# Fitting a nanobody to the strands of a UPF0235 protein

Our target is DCP13_02070, a UPF0235 protein from Candidatus Azambacteria. The site we are looking at is mostly strand surface, where isoleucines and a methionine form a hydrophobic patch, bordered by a glycine-rich turn and by polar and basic side chains.

Here is the target: MIIIVNLHPGAKTEEIIHQGGHMLKIKVKAPAKRGLANKALMKLLARHFNIDAALIKIKQGRNRRNKILEIPDNHGAEFAG

And here is the starting nanobody: QLQLVESGGGLVQPGGSLRLSCEASGFTISTYNNGWYRQAPGKQRELVAFIFSNGDTYYADSVKGRFTISRDNAKNTVYLQMNSLRPEDTAIYYCAAFRGTGGKTYQYWGKGTPVTVSS

Modelled complex:
């Protein structure tokens, strides 16, 4: 299953906002350097979807704010609506 | 009234082409992130192609190299050019527009346009 992430690093709070269409606006406290924001993103998504972080793959946008990720199927109910 | 209207679906033979159109009314499509999604019978809706407001694009692996998403701002329209169509591309295709600002989210969906790829 493909999800779209708009990542905001260096935020004061950690937050996940569902935007529809399997799109997430995500705030992480970690800074946008040395892969720290991406590591925080993976941990946050792993908790959110209750999956192993190793199953989350960056398909596109590793070094960009807008990212395309692949997660295991069977999470479509969280995006219904 | 705010709406998205898809058109251009139909019946086509394998290897054929179709161009889907998605015209926005009541809002400016280019200020939104836009996607084409599809749903085959008995399956979940899946992302096919996406164009961000900044022009960046994404394609699902199953359609990469065959499908092209584009936007004509003057016509307030998003397109999906579908080439080298396969029976596996048979689905209802939906256009969508998304925008998040100030803690609010906006999403609009078309009603869908059916595409059948069959001999």
């Amino acid at each position: 299953m493909i999800i779209i992430v708009n990542l905001h690093p260096g935020a004061k709070t950690e937050e996940i906002i569902h935007q529809g269409g399997h799109m997430l606006k995500i705030k992480v406290k970690a800074p946008a350097k040395r892969g720290l924001a991406n590591k925080a993103l993976m941990k946050l998504l792993a908790r959110h979807f209750n999956i192993d972080a190793a199953l989350i793959k960056i398909k596109q946008g590793r070094n960009r704010r807008n990212k395309i990720l692949e997660i295991p199927d069977n999470h479509g109910a969280e995006f219904a609506g | 009234q705010l709406q998205l209207v898809e058109s251009g679906g139909g019946l086509v033979q394998p290897g054929g082409s179709l161009r889907l159109s998605c015209e926005a009314s009541g809002f400016t499509i280019s200020t939104y992130n836009n996607g084409w999604y599809r749903q085959a019978p008995g399956k979940q809706r899946e992302l096919v192609a996406f164009i961000f407001s900044n022009g960046d694009t994404y394609y699902a692996d199953s359609v990469k190299g065959r499908f092209t998403i584009s936007r004509d701002n003057a016509k307030n329209t998003v397109y999906l050019q579908m080439n080298s169509l396969r029976p596996e591309d048979t689905a209802i295709y939906y256009c969508a527009a998304f925008r998040g600002t100030g803690g609010k989210t906006y999403q609009y969906w078309g009603k869908g346009t059916p595409v059948t790829v069959s001999s």

Every structure and outcome here is a computer prediction based on how a model rates the interface, not a measurement. Residues are numbered sequentially along each chain, rather than by an antibody scheme.

At the start, the binder covers the hydrophobic patch with framework L47 and with F50, F52 and Y58 of CDR2. Its framework residues Y37 and W109 meet the turn, as does F98 of CDR3. We compare each candidate with the parent sequence, meaning the best design so far.

## The hydrophobic patch and the neighbouring turn

Our first candidate makes two CDR2 changes, F52Y and Y58E, and it underperforms in silico by a wide margin. In the parent sequence, F52 rests on target I4, N66 and I68, while Y58 covers target I2, Q60 and I68. The model finds no reliable placement for the candidate, so we have no new contacts to inspect. Plausibly, a hydroxyl and a negative charge are costly to bury among isoleucines.

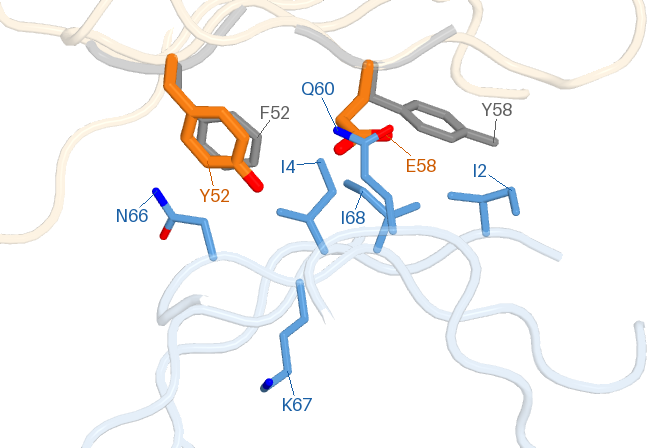
F52Y and Y58E are laid onto the parent's pose, with old side chains gray, new ones orange, and target I2, I4, Q60, N66 and I68 blue. In every panel, a dashed line is a polar contact in that particular model; only those that persist from model to model count as bonds in the text.

Next we pair F52Y with D56Q, which also greatly underperforms in silico. Binder D56 forms a salt bridge with target R64, and glutamine gives up that charge, while tyrosine adds a polar tip to the ring beside target I4 and I68. The pose is uncertain, and either change could be responsible.

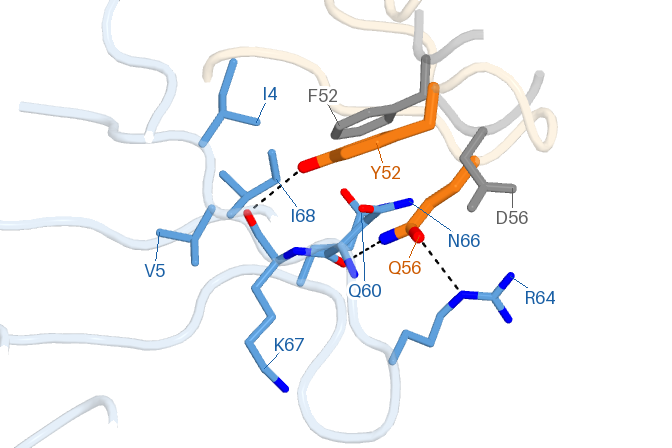
F52Y and D56Q appear near target I4, Q60, R64, N66 and I68.

With Y58I and F98Y, the candidate heavily underperforms the parent sequence in silico. Binder F98 normally lies against target G20, G21 and M23, where an added hydroxyl may lack room or a partner. Isoleucine keeps position 58 hydrophobic but lacks the ring's reach. These remain guesses, since no dependable complex emerges.

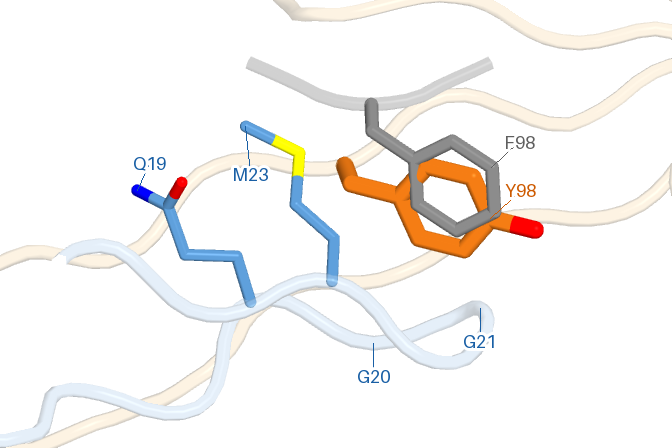
F98Y is shown beside target Q19, G20, G21 and M23.

What about Y58E with F98H? This pair underperforms badly in silico. The ring over target I2 and I68 becomes an acid, and the ring beside target M23 becomes smaller and more polar. Losing hydrophobic cover in both places could explain why the model cannot settle on a pose.

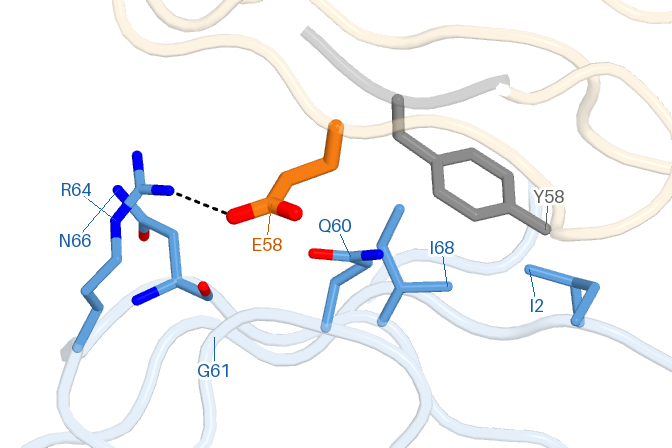
Y58E is drawn among target I2, Q60, R64, N66 and I68.

F52N with Y58V strongly underperforms in silico. Both original rings touch target I68, and both replacements are much shorter, with asparagine polar as well. The binding geometry is unresolved, but I suspect too little side chain remains to cover the strands.

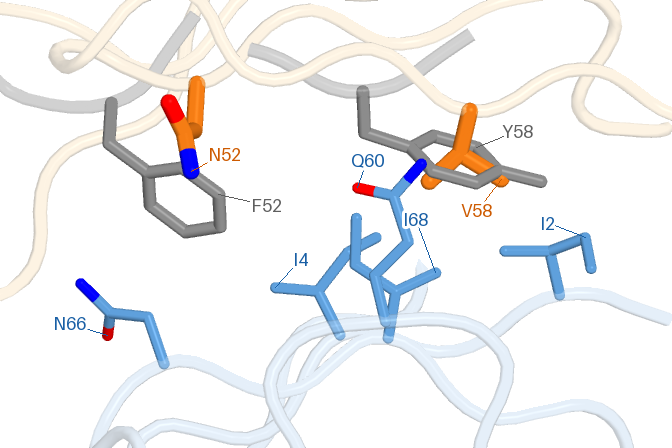
Y58V and F52N appear with target I2, I4, Q60, N66 and I68.

Now take F50W with Y58I, which underperforms in silico, though less severely than the earlier candidates. Binder F50 sits against target I4 and M23. Tryptophan keeps an aromatic face but needs more space, while isoleucine removes the ring at 58. Without a trustworthy pose, contacts cannot explain the milder loss.

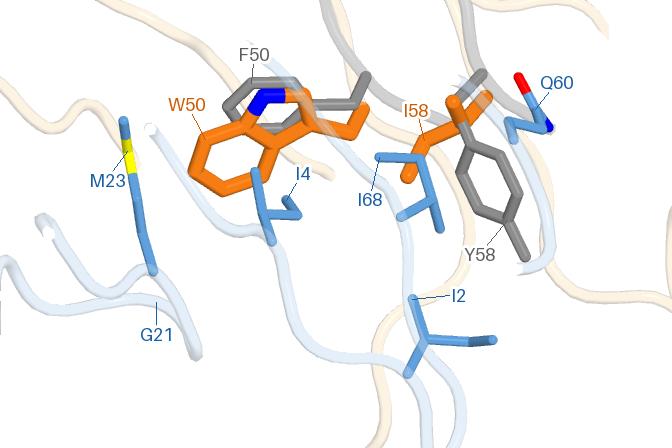
Y58I and F50W are shown with target I2, I4, M23, Q60 and I68.

Combining F50M with F52Y gives a candidate that underperforms sharply in silico. Both parent rings lean on target I4, and once they change, the model has no convincing way to seat the binder. A flexible methionine may be a poor substitute for a flat ring, although the recurring F52Y is also a suspect.

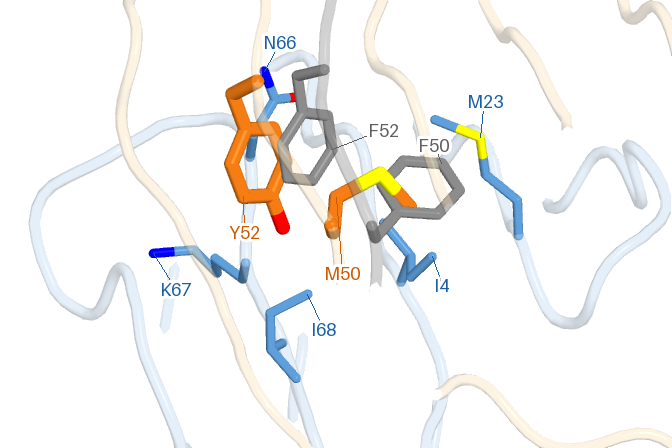
F52Y and F50M are drawn near target I4, M23, N66 and I68.

Then come D56W and F98Q, which together underperform in silico by a large amount. Tryptophan cannot keep the salt bridge to target R64, and glutamine puts an amide where a ring meets target M23 and the turn. Either loss might account for the poorly defined pose. Our parent sequence is still the starting design.

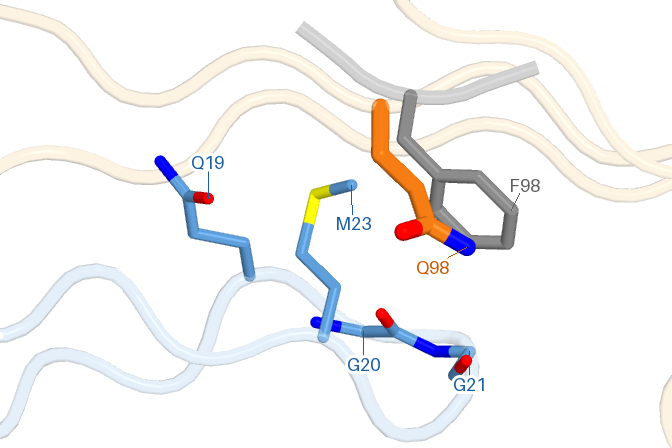
F98Q appears beside target Q19, G20, G21 and M23.

At the same positions, D56Q with F98I outperforms the parent sequence in silico. Binder Q56 replaces the salt bridge with a hydrogen bond to target R64 and also lies against that residue. Binder I98 touches target Q19 instead of G20, G21 and M23. It seems that a neutral amide can serve the arginine, and that a compact hydrophobic group suits the edge of the turn.

We cannot divide the credit, and both changes carry forward. Notice, though, that D56Q is tolerated here, which points toward F52Y as the trouble in their earlier pairing.

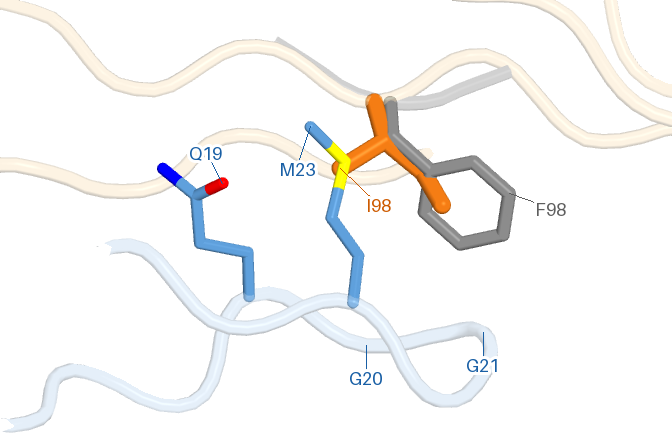
F98I is shown with target Q19, G20, G21 and M23.

## CDR2 along the target strands

The next candidate carries S53E and T57I, and in silico it outperforms its parent. Position 53 has no lasting target contact before or after. Position 57 hydrogen-bonds to target Q60 through its backbone, and isoleucine preserves that bond. What is new is a hydrogen bond from neighbouring binder Q56 to target Q60. Perhaps the changes adjust the loop, as isoleucine favors an extended backbone. Both join the parent sequence.

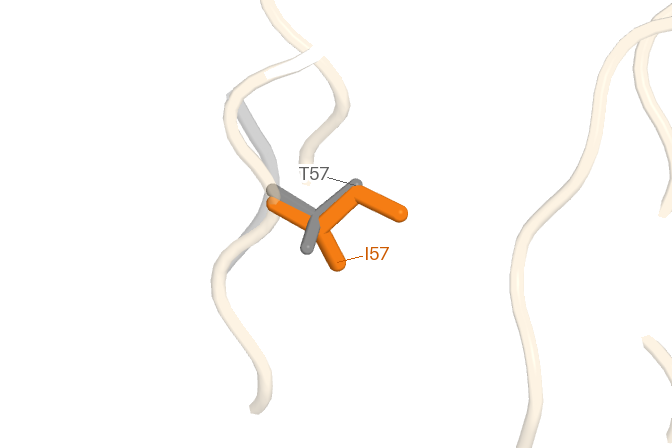
T57I is shown with no target residue close enough to be drawn.

On that background, F50Y with Y58H underperforms markedly in silico. In this parent, F50 contacts target I4, and Y58 contacts target I2 and I68. Both replacements are aromatic, yet no credible pose results, which suggests that ring size and polarity matter too.

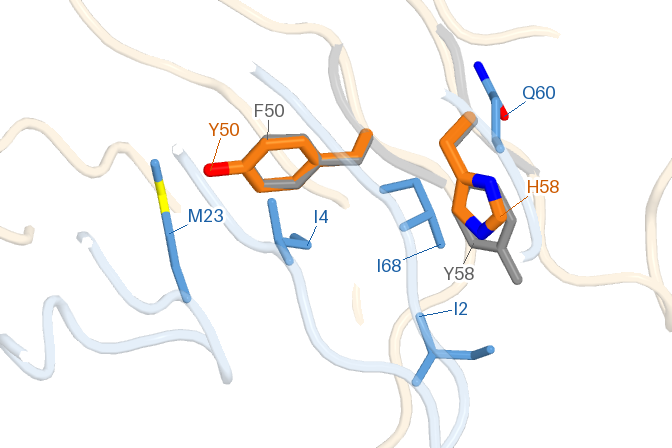
Y58H and F50Y appear near target I2, I4, M23, Q60 and I68.

Y58M, paired with Q107E in CDR3, underperforms by a long way in silico. This time we can inspect the complex. Binder M58 keeps target I68 but leaves I2 for Q60 and K67. Binder Q56 and I57 lose their hydrogen bonds to target Q60, and binder F52 loses touch with target I68.

There are new contacts as well. Where binder Q107 only grazes the turn, E107 meets target G20 and bonds to the backbone of G21. Binder F50 reaches target M23, binder Q56 bonds to target N66, and the backbone of binder Y59 bonds to target Q60. My reading is that CDR2 shifts, and these gains do not repay the cost.

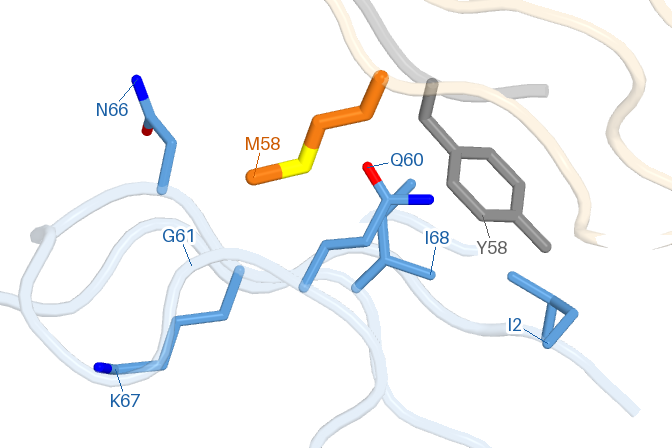
Y58M is drawn with target I2, Q60, N66, K67 and I68.

## CDR3 and the flank of the turn

Within CDR3, R99G with T101P outperforms the parent sequence in silico. Neither original residue holds a steady target contact; afterwards, G99 just brushes target Q19 and P101 still has none. The gains lie elsewhere: binder N33 and I98 now rest against target M23, and the backbone of binder G103 hydrogen-bonds to target K25. Glycine permits unusual backbone angles and proline restricts them, so together they may reshape the loop to fit. We keep both.

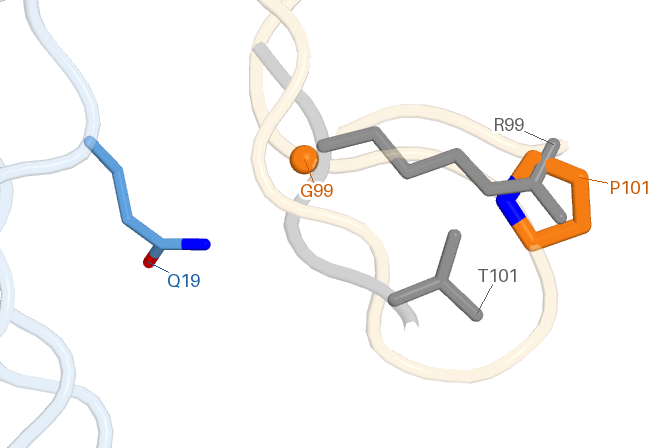
R99G and T101P are shown with target Q19.

Now consider Y58K with I98L, a pair that greatly underperforms in silico. Binder K58 trades target I2 for Q60 while keeping I68, and binder L98 trades target Q19 for G20 while keeping M23. Binder Q56 and I57 lose their hydrogen bonds to target Q60, and Q56 also loses its bond to the backbone of target N66. The resemblance to the Y58M candidate suggests that tyrosine holds CDR2 in register, though leucine may contribute to the loss.

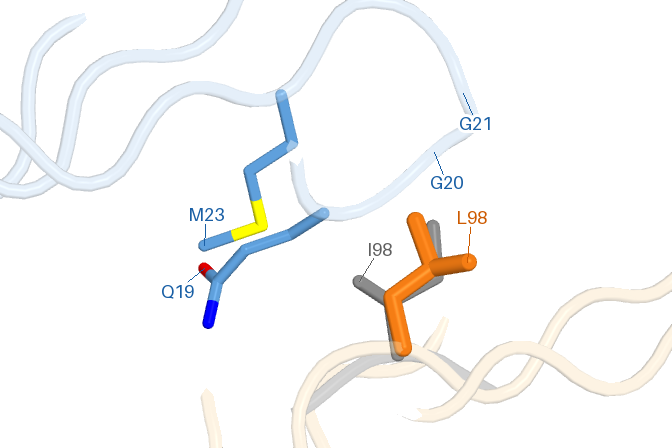
I98L appears beside target Q19, G20, G21 and M23.

## The rim of the interface

T31L in CDR1, together with Q107S, performs about level with the parent sequence in silico. Position 31 makes no sustained contact in either form, and position 107 goes from skimming target Q19, G20 and G21 to skimming only Q19. Binder K104 loses its backbone hydrogen bond to target Q19, with no evident net cost. Neither change is kept.

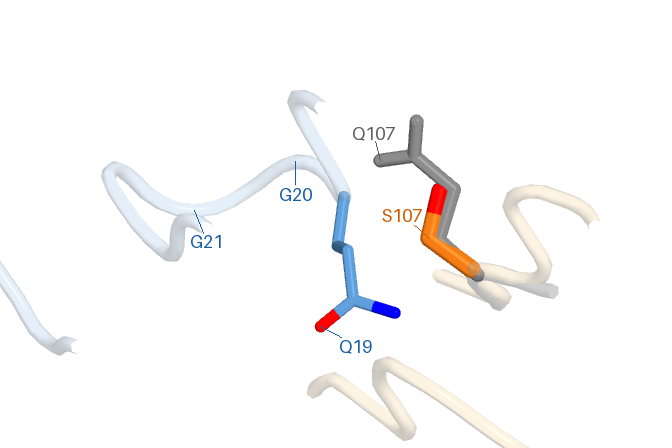
Q107S is drawn near target Q19, G20 and G21.

Pairing T31L with N54T in CDR2 leaves performance essentially unchanged in silico. Binder L31 again finds no steady partner, and position 54 only glances off target N66 with either side chain. Binder Q56 sits more closely against target Q60 without apparent benefit, so the parent sequence stays.

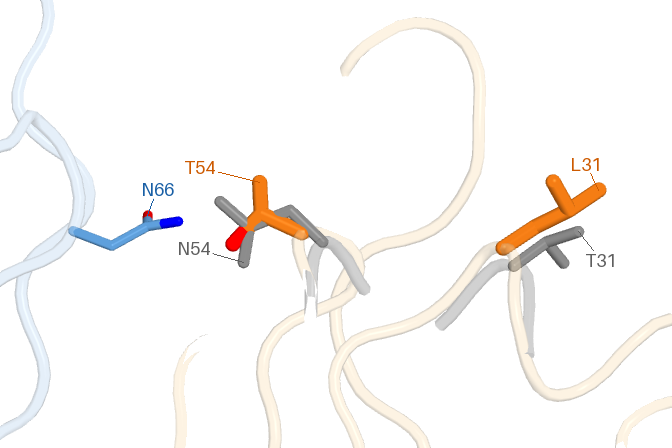
N54T and T31L are shown with target N66.

## The interface as a whole

The best design overall comes from the R99G and T101P candidate, which also carries S53E, D56Q, T57I and F98I. It far outperforms the start in silico, and its interface is predicted with confidence.

Here is its sequence: QLQLVESGGGLVQPGGSLRLSCEASGFTISTYNNGWYRQAPGKQRELVAFIFENGQIYYADSVKGRFTISRDNAKNTVYLQMNSLRPEDTAIYYCAAIGGPGGKTYQYWGKGTPVTVSS

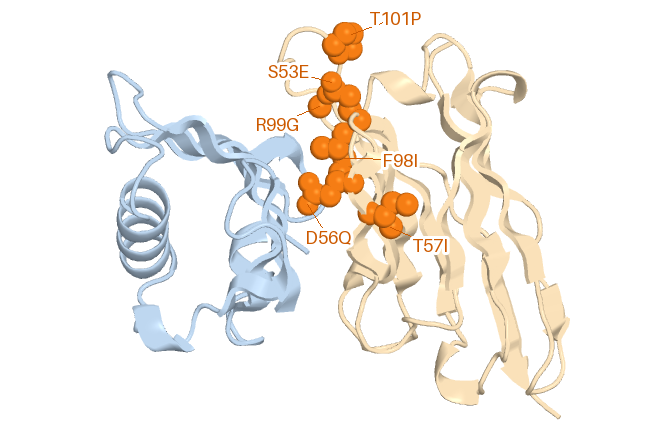
The whole final complex has the target in pale blue, the binder in pale orange, and side chains that differ from the start as orange spheres.

So what does this target want? The predictions favor hydrophobic cover over target I2, I4, M23 and I68, supplied chiefly by binder L47, F50, F52 and Y58. Beside that core, they favor glutamine at binder position 56, engaging target Q60, R64 and N66, with the backbone of binder I57 bonded to target Q60 and acidic binder D61 paired with target K59.

At the turn, they favor the aromatic binder residues Y37 and W109 against target G21, and isoleucine at 98 against target Q19 and M23. The preferred CDR3 contains G99 and P101 and offers backbone hydrogen bonds to target Q19 and K25.

Above all, the predictions argue against disturbing the CDR2 rings. Every candidate that alters binder position 50, 52 or 58 underperforms in silico, even with conservative replacements, as does every candidate with a polar side chain at 98. Because the changes come in pairs, these are patterns rather than verdicts on single residues, but they favor keeping the aromatic core and varying the loop residues around it.